The target is an HxlR-type helix-turn-helix protein from Lactobacillales: MEKERCLRELALPLLGKWSIFIVLTLSEEEMYFAQLEREIGMISRKMLSQTLNDLIEIHIVYKKGESSTGQKTYYGLTPLGKSLLPHVYGLKNWMIANEEFLRKK

The starting binder is an antibody Fv: VH: EVQLVQSGAEVKKPGESLKISCKGSGYDFTYFDIGWVRQMPGKGLEWMGIIYILGSIIRYSPSFQGQVTISADKSITTAYLQWSSLKASDTAMYYCARLGFFFSRYFKYWGQGTLVTVSS VL: DIVMTQTPLSSPVTLGQPASISCRSSQSLLGSDGHNKLSWLQQRPGQPPRLLIYKGSRRKSGVPDRFSGSGAGTDFTLKISRVEAEDVGVYYCMQDLELPFTFGGGTKVEIK

Predicted complex (target, then binder):
């Protein structure tokens, strides 16, 4: 019998420090691990690996290819992951619209 | 494939109005921003402004504030650059360019350009 | 405004030889995310600009590996390891750290 996970536990992978940046980085193209590390910047390899696995577990990110000789493994957004993008864009727009207030000291 | 297709060359007289277009395709137009760049004959590139498409928020270069109007129509995936009264000094090539994702503000894709000639 | 200064203004190069273009900014282009907010554009004769390098050193997909960007902070370099005939044109650096975005004056690469 499979135990039901609460929505808060399913949301945690999306609430990590790097989760949204990884989703954004994968928004237009697949990338291998080293590309993601470089594109995001200032993320540890351990943290990148952990966050990718968490996002795969909730079906936001997919892993493609085999780690066989000469073959690179790529990460990309699933259709579900792509459906998250409008909400991330909404956050960006809200920040731009409120930039003046967000910059106040 | 991401494409930005601009309206055709224009020949105008000083004092006339003009609206040129930049139609985006091959991506979700609403979620990527459009910048406009001027290149005067034989000169370099000048940033004119940006439109944040989703919220229709516009930021102009100080050099172009009040000189042009930037706008977009999301329903036909088109951005616009317009003048209410052209000057001979507006003679230039005008490019639209699409920015990268989110806060990545490099100009990833470029339109083919629209030549605007203003002469008496 | 951030001033972008390119040198040289013109770079005549023999086919197959390297070319090097310098771009200096009036202030650091290093963002809080650890990325340099510097791009390199190529404009071939009669064509629109196209992106070659972003974030100081990252090659756009489809750009030949003979193009490389390096540098950090205020000093950046675009190198072409072996110049080909199709590389003729004007190269611009651009900063996107803050508005207004600003360009270098351009460097013309031509075959001598």

The site spans target helices around Leu24, Glu39 and Leu85 to Ala97, plus adjoining loops. Binder residues carry H: (heavy) or L: (light) and are numbered sequentially along each chain; target residues have no prefix. All structures and binding outcomes here come from computation, not measurement. Each trial is compared with the template, the best design so far.

## Trial 1

H:Leu54 contacts Tyr89 and Asn93, H:Phe102 lies against Leu24, Val88 and Lys92, and L:Arg58 pairs with Glu39 near Arg38. What does H:Leu54→Val/H:Phe102→Gly/L:Arg58→Leu do?

Prediction: The variant is a better predicted binder and becomes the template. Valine keeps Asn93, glycine's backbone bonds to Tyr89 and Lys92, and leucine meets Arg38 and Glu39. H:Phe103 gains Phe21 and Leu24. Loop repacking and reduced charge repulsion may both contribute.

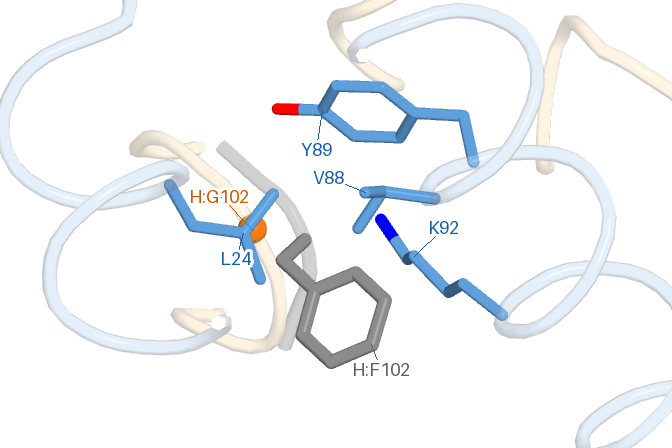
H:Phe102→Gly, old residue gray and new orange, with target Leu24, Val88, Tyr89 and Lys92 in blue. Each close-up shows one of several predicted models, with close polar atoms joined by dashes; a bond that most other predictions lack is treated as absent in the text.

## Trial 2

H:Arg98 forms a salt bridge with Glu28, H:Phe103 contacts Phe21, Leu24, Lys92 and Met95, and H:Tyr106 grazes Glu39. How does H:Arg98→Tyr/H:Phe103→Trp/H:Tyr106→Arg fare?

Prediction: By the model, binding is far less likely. H:Tyr98 and H:Arg106 make no lasting contact, and tryptophan keeps only Phe21 and Leu24. H:Arg105 picks up Glu28, apparently without compensating.

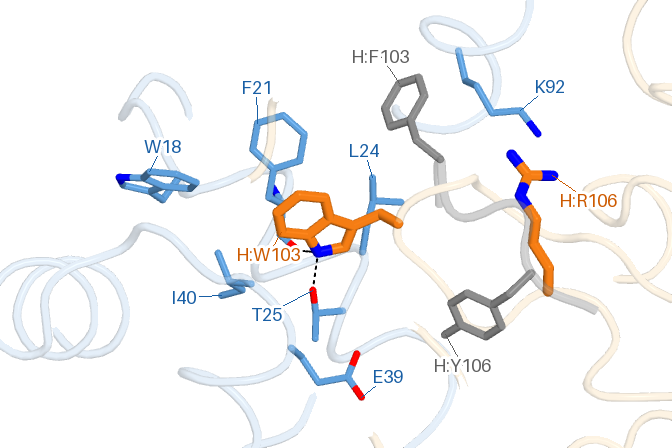
H:Phe103→Trp/H:Tyr106→Arg with Phe21, Leu24, Glu39 and Lys92.

## Trial 3

H:Phe101 rests on Leu24, Thr25 and Glu39, while H:Leu99 and L:Asp96 lack stable target contacts. What follows from H:Leu99→Ser/H:Phe101→Pro/L:Asp96→Ser?

Prediction: Modelled binding is about the same, so the template stays. Proline only brushes Leu24, Ser27 and Glu28, and neither serine engages the target. The aromatic ring may be dispensable.

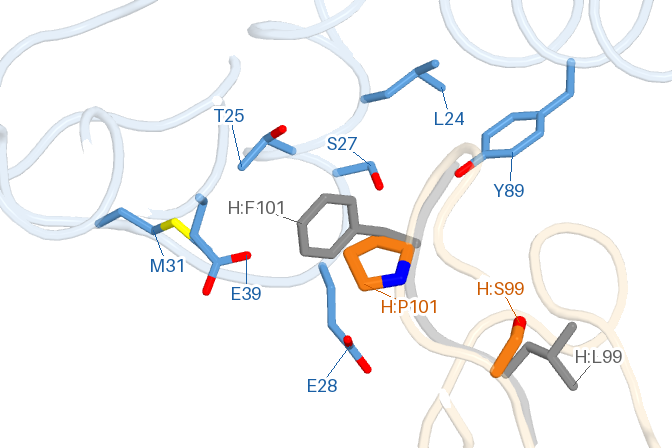
H:Leu99→Ser/H:Phe101→Pro with Leu24, Thr25, Ser27, Glu28 and Glu39.

## Trial 4

H:Arg59 bonds to Ile96's backbone, H:Phe103 sits among Phe21, Leu24, Lys92 and Met95, and L:Asp33 skims Ile40 and Met42. Where does H:Arg59→Leu/H:Phe103→Trp/L:Asp33→Trp rank?

Prediction: It is a much poorer predicted binder. Leucine loses the hydrogen bond, and H:Trp103 loses Phe21. L:Trp33 reaches Trp18 and Phe21, but extra aromatic surface seems no substitute for the previous fit.

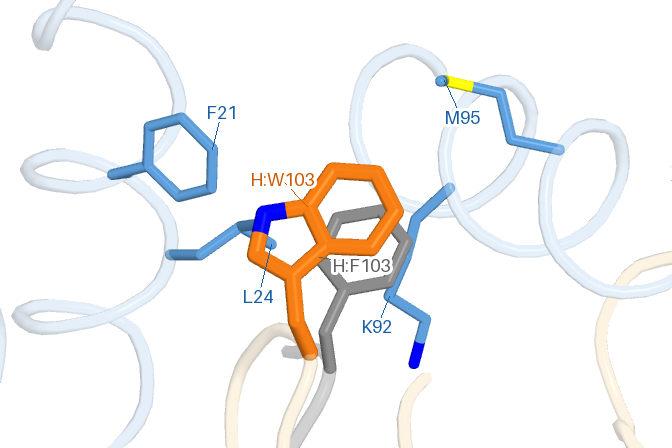
H:Phe103→Trp with Phe21, Leu24, Lys92 and Met95.

## Trial 5

H:Tyr31 covers Leu85, Pro86 and Tyr89, H:Arg59 bonds to Ile96, and L:Ser32 grazes Met42. What about H:Tyr31→Trp/H:Arg59→Val/L:Ser32→Met?

Prediction: The model finds this variant less likely to bind. Tryptophan drops Leu85, methionine adds nothing, and both H:Val59 and H:Ile57 lose Ile96. A looser hold on that helix may be responsible.

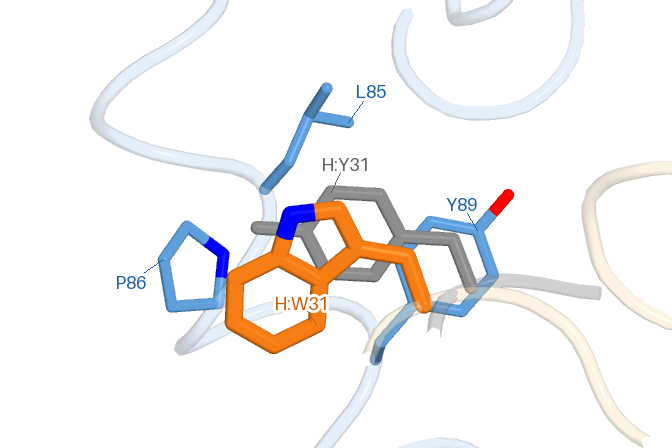
H:Tyr31→Trp with Leu85, Pro86 and Tyr89.

## Trial 6

H:Tyr52 contacts Ile96, H:Gly102 bonds to Tyr89 and Lys92, and L:Tyr54 bonds to Glu39. How does H:Tyr52→Val/H:Gly102→Gln/L:Tyr54→Lys compare?

Prediction: A poorer predicted binder results. Glutamine bonds to Thr25 and Glu39 instead, and lysine pairs with Glu39. These gains probably cannot offset lost packing on Ile96 and the broken salt bridge between H:Asp33 and Lys92.

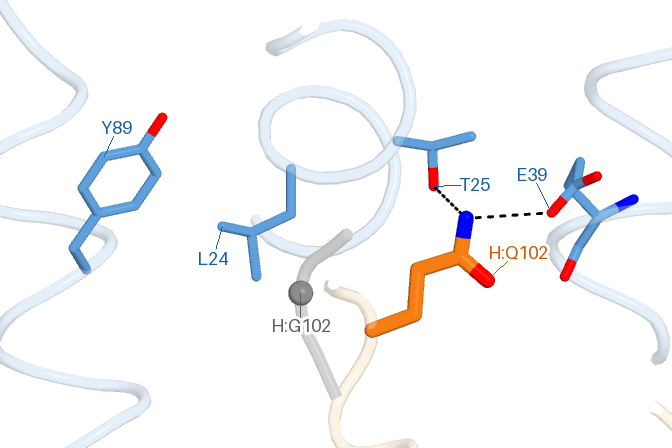
H:Gly102→Gln with Leu24, Thr25, Glu39 and Tyr89.

## Trial 7

H:Gly102 holds Tyr89 and Lys92 through its backbone; H:Tyr106 lightly touches Glu39, as L:Asp33 does Ile40 and Met42. What happens with H:Gly102→Arg/H:Tyr106→Phe/L:Asp33→Ser?

Prediction: Binding becomes far less likely, by the model. The antibody cannot be placed reliably, so contacts offer no explanation. Arginine crowding the loop is only a guess.

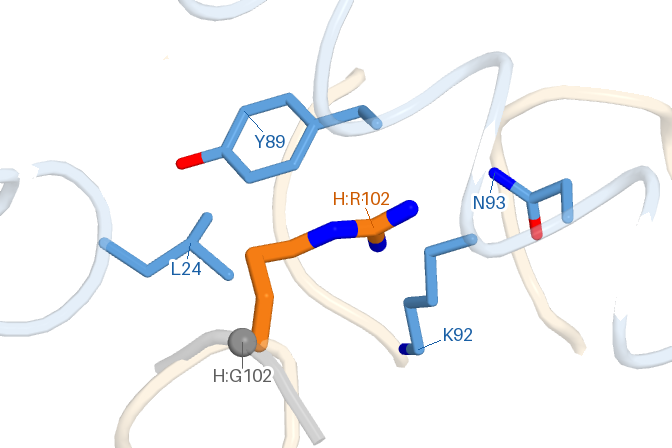
H:Gly102→Arg with Leu24, Tyr89, Lys92 and Asn93.

## Trial 8

H:Tyr31 meets Leu85, Pro86 and Tyr89, H:Phe32 leans on Glu28, and L:Lys55 engages Glu39's charge and backbone. What comes of H:Tyr31→Phe/H:Phe32→Arg/L:Lys55→Val?

Prediction: This is a poorer predicted binder. Arginine bonds to Ser27 and Tyr89, but H:Phe31 loses Leu85, H:Gly102 loses Lys92, and valine leaves Glu39. The missing polar interactions plausibly matter.

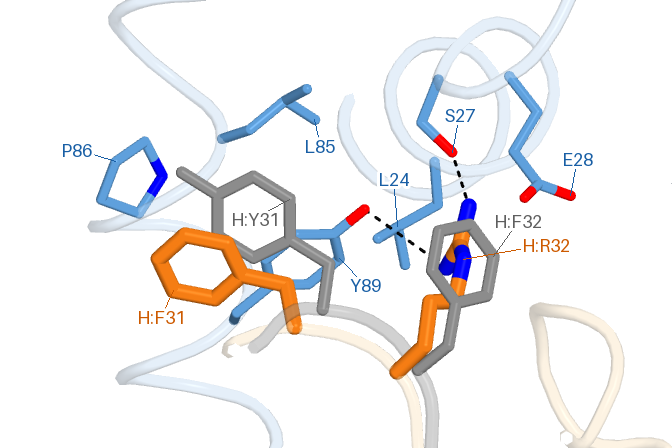
H:Tyr31→Phe/H:Phe32→Arg with Ser27, Glu28, Leu85, Pro86 and Tyr89.

## Trial 9

H:Phe101 still rests on Leu24, Thr25 and Glu39. What does H:Phe101→Pro do alone?

Prediction: The variant is more likely to bind, by the model, and is the new template. Proline merely skims Leu24, Ser27, Glu28 and Tyr89, while L:Asp33 gains a backbone hydrogen bond with Met42. Proline restricts backbone motion and may steady the loop. The serines in trial 3 apparently masked this benefit.

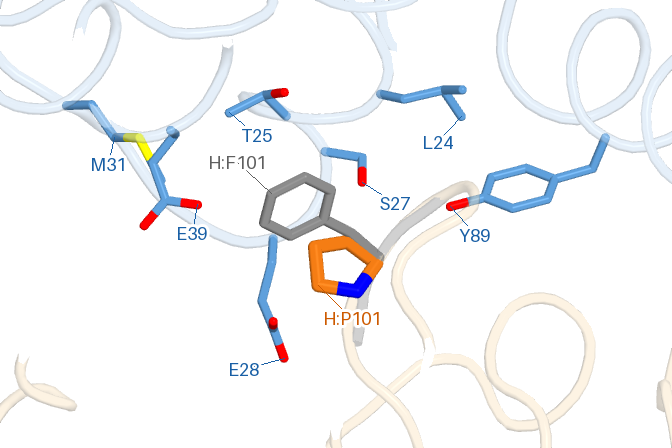
H:Phe101→Pro with Leu24, Ser27, Glu28, Glu39 and Tyr89.

## Trial 10

H:Phe32 touches Glu28, H:Phe103 contacts Phe21, Leu24 and Lys92, and L:Asp33 bonds to Met42. How does H:Phe32→Lys/H:Phe103→Asp/L:Asp33→Phe turn out?

Prediction: It gives a far poorer predicted binder. Lysine keeps Glu28, L:Phe33 trades Met42 for Trp18, and aspartate scarcely reaches Phe21. A short, charged side chain probably suits this largely hydrophobic patch badly.

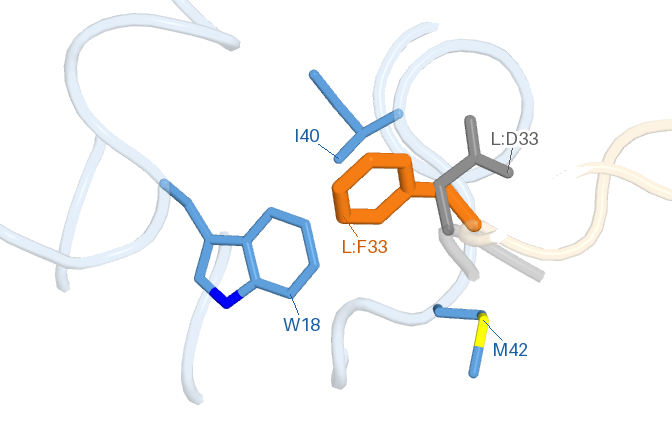
L:Asp33→Phe with Trp18, Ile40 and Met42.

## Trial 11

H:Tyr52 contacts Ile96, H:Lys108 pairs with Glu28, and L:His35 bonds to the backbones of Arg38, Glu39 and Gly41. What should we expect of H:Tyr52→Trp/H:Lys108→Arg/L:His35→Asp?

Prediction: The model rates binding much less likely. Tryptophan retains Ile96 and arginine adds Glu29, but the histidine's bonds vanish, as does L:Asp33's bond to Met42. Charged aspartate cannot donate hydrogen bonds to backbone carbonyls, a likely cause.

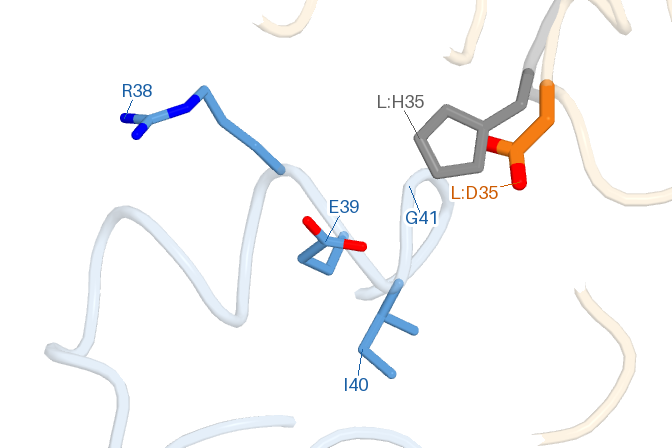
L:His35→Asp with Arg38, Glu39, Ile40 and Gly41.

## Trial 12

H:Tyr31 lies on Pro86 and Tyr89, H:Phe103 on Phe21, Leu24 and Lys92, and L:Tyr54 on Glu39. Where does H:Tyr31→Phe/H:Phe103→Ile/L:Tyr54→His lead?

Prediction: The result is a much poorer predicted binder. H:Phe31 adds Leu85, but isoleucine misses Leu24, and histidine bonds to Glu39 without packing against it. The smaller side chains may leave gaps.

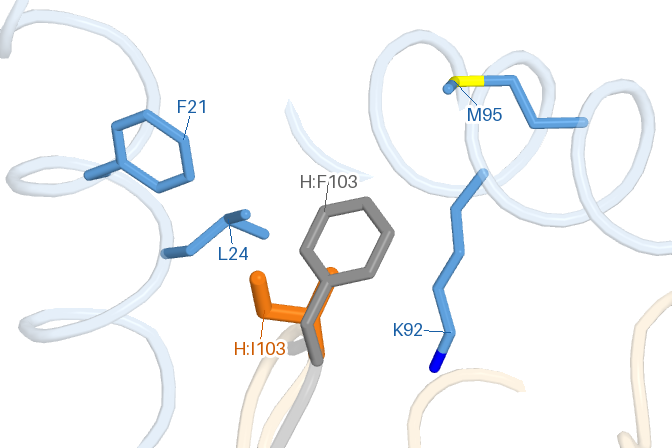
H:Phe103→Ile with Phe21, Leu24, Lys92 and Met95.

## Trial 13

H:Phe32 contacts Glu28, while H:Arg59 bonds to Ile96 and L:Tyr54 to Glu39. What is the effect of H:Phe32→Asn/H:Arg59→Gln/L:Tyr54→Leu?

Prediction: By the model, this antibody is far less likely to bind. Asparagine only grazes Glu28, glutamine switches to Glu99, and leucine disengages. Backbone bonds to Asn93, Tyr89 and Met42 also disappear, suggesting widespread loosening.

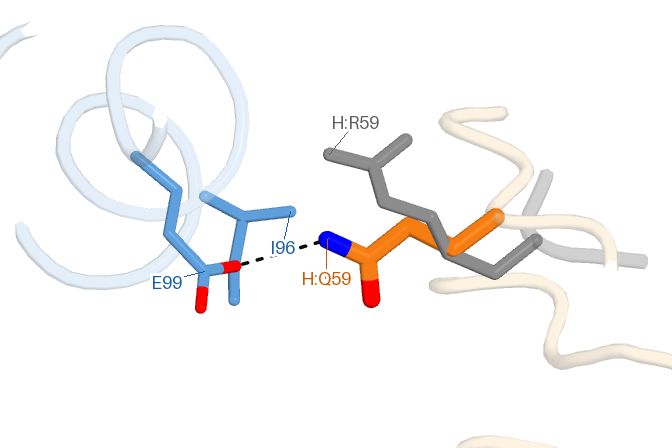
H:Arg59→Gln with Ile96 and Glu99.

## Trial 14

H:Arg59 bonds to Ile96, L:Ser32 brushes Met42, and L:Asp33 bonds to Met42's backbone. How does H:Arg59→Lys/L:Ser32→Thr/L:Asp33→Tyr rank?

Prediction: It is a poorer predicted binder. Lysine pairs with Glu99, threonine still brushes Met42, and tyrosine keeps the backbone bond while adding Trp18. The contacts explain little, though losing the Ile96 bond may count.

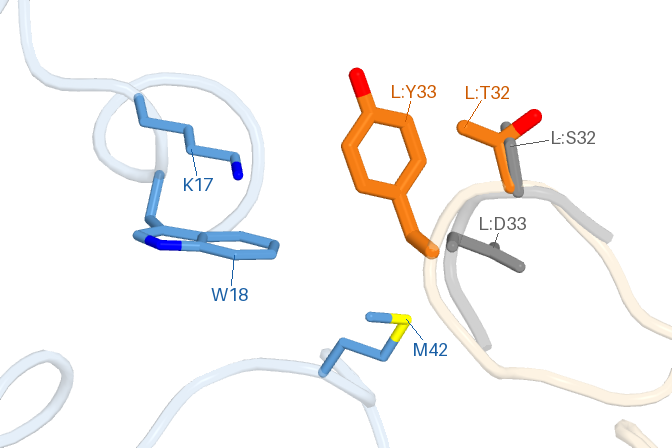
L:Ser32→Thr/L:Asp33→Tyr with Lys17, Trp18 and Met42.

## Trial 15

H:Val54 touches Asn93, whereas H:Leu99 and L:Phe101 have no persistent target contact. What does H:Val54→Phe/H:Leu99→Ala/L:Phe101→Leu bring?

Prediction: Binding is more likely, by the model, and all three mutations enter the template. H:Phe54 covers Pro86, Tyr89 and Gly90, and H:Tyr31 gains a backbone bond to Tyr89. Having no side chain, Gly90 plausibly leaves room for a ring. The other two positions stay off the target but could contribute indirectly.

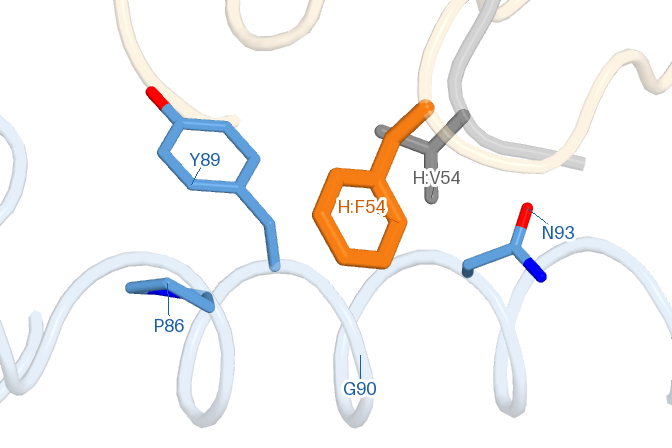
H:Val54→Phe with Pro86, Tyr89, Gly90 and Asn93.

## Trial 16

H:Arg98 pairs with Glu28, L:Asp33 bonds to Met42, and L:Leu58 lies against Arg38. How about H:Arg98→Ile/L:Asp33→Ile/L:Leu58→Arg?

Prediction: A far poorer predicted binder emerges. L:Arg58 bonds to Arg38's backbone and pairs with Glu39, but the isoleucines forfeit the Glu28 bridge and Met42 bond, and H:Phe103 loses Phe21. Those losses seem to dominate.

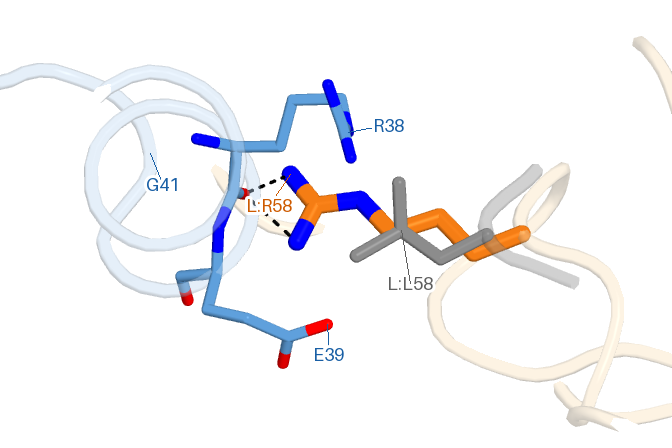
L:Leu58→Arg with Arg38, Glu39 and Gly41.

## Trial 17

L:Arg59 makes no lasting contact with the target. What does L:Arg59→Leu do?

Prediction: The model finds binding about equally likely, and the template is kept. Leucine also stays clear of the target, which probably explains the tolerance, although H:Lys108 loses its packing against Glu28.

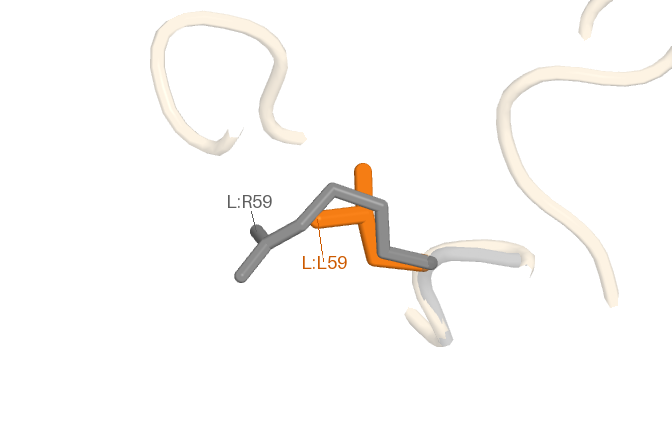
L:Arg59→Leu, with no target residue near enough to draw.

## What the target wants

The best design carries the mutations of trials 1, 9 and 15: VH: EVQLVQSGAEVKKPGESLKISCKGSGYDFTYFDIGWVRQMPGKGLEWMGIIYIFGSIIRYSPSFQGQVTISADKSITTAYLQWSSLKASDTAMYYCARAGPGFSRYFKYWGQGTLVTVSS VL: DIVMTQTPLSSPVTLGQPASISCRSSQSLLGSDGHNKLSWLQQRPGQPPRLLIYKGSLRKSGVPDRFSGSGAGTDFTLKISRVEAEDVGVYYCMQDLELPLTFGGGTKVEIK

It differs from the start by H:Leu54→Phe/H:Leu99→Ala/H:Phe101→Pro/H:Phe102→Gly/L:Arg58→Leu/L:Phe101→Leu and is a far better predicted binder, with moderate confidence in the modelled interface.

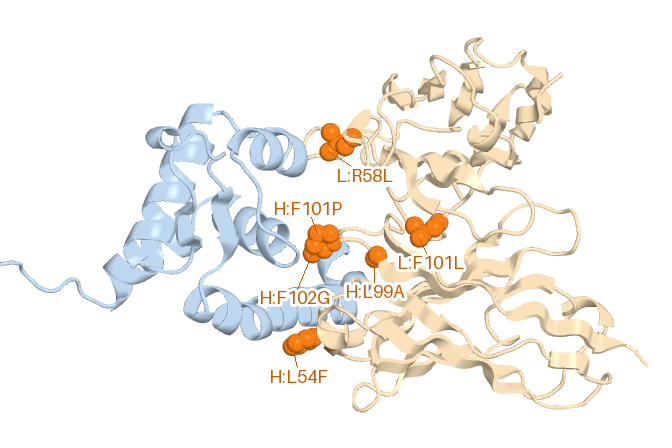
The final complex, target pale blue and binder pale orange, with side chains that differ from the start as orange spheres.

Most mutations come in groups, so preferences at single positions are inferences. The predictions favor aromatic rings along the Pro86 to Ile96 stretch of helix, supplied by H:Tyr31, H:Phe54 and H:Tyr52. In the third heavy-chain loop, they favor compact H:Pro101 and H:Gly102, followed by H:Phe103 against Phe21, Leu24 and Lys92.

Around this packing, they favor matched polar partners: H:Arg98 and H:Lys108 for Glu28, H:Asp33 for Lys92, and L:Tyr54 and L:Lys55 for Glu39, with neutral L:Leu58 beside Arg38. H:Arg59, L:His35 and L:Asp33 supply hydrogen bonds to the target's backbone.

The predictions disfavor combinations that replace H:Phe103, put a large side chain at H:102, or give up these salt bridges and backbone bonds, even when new contacts form elsewhere.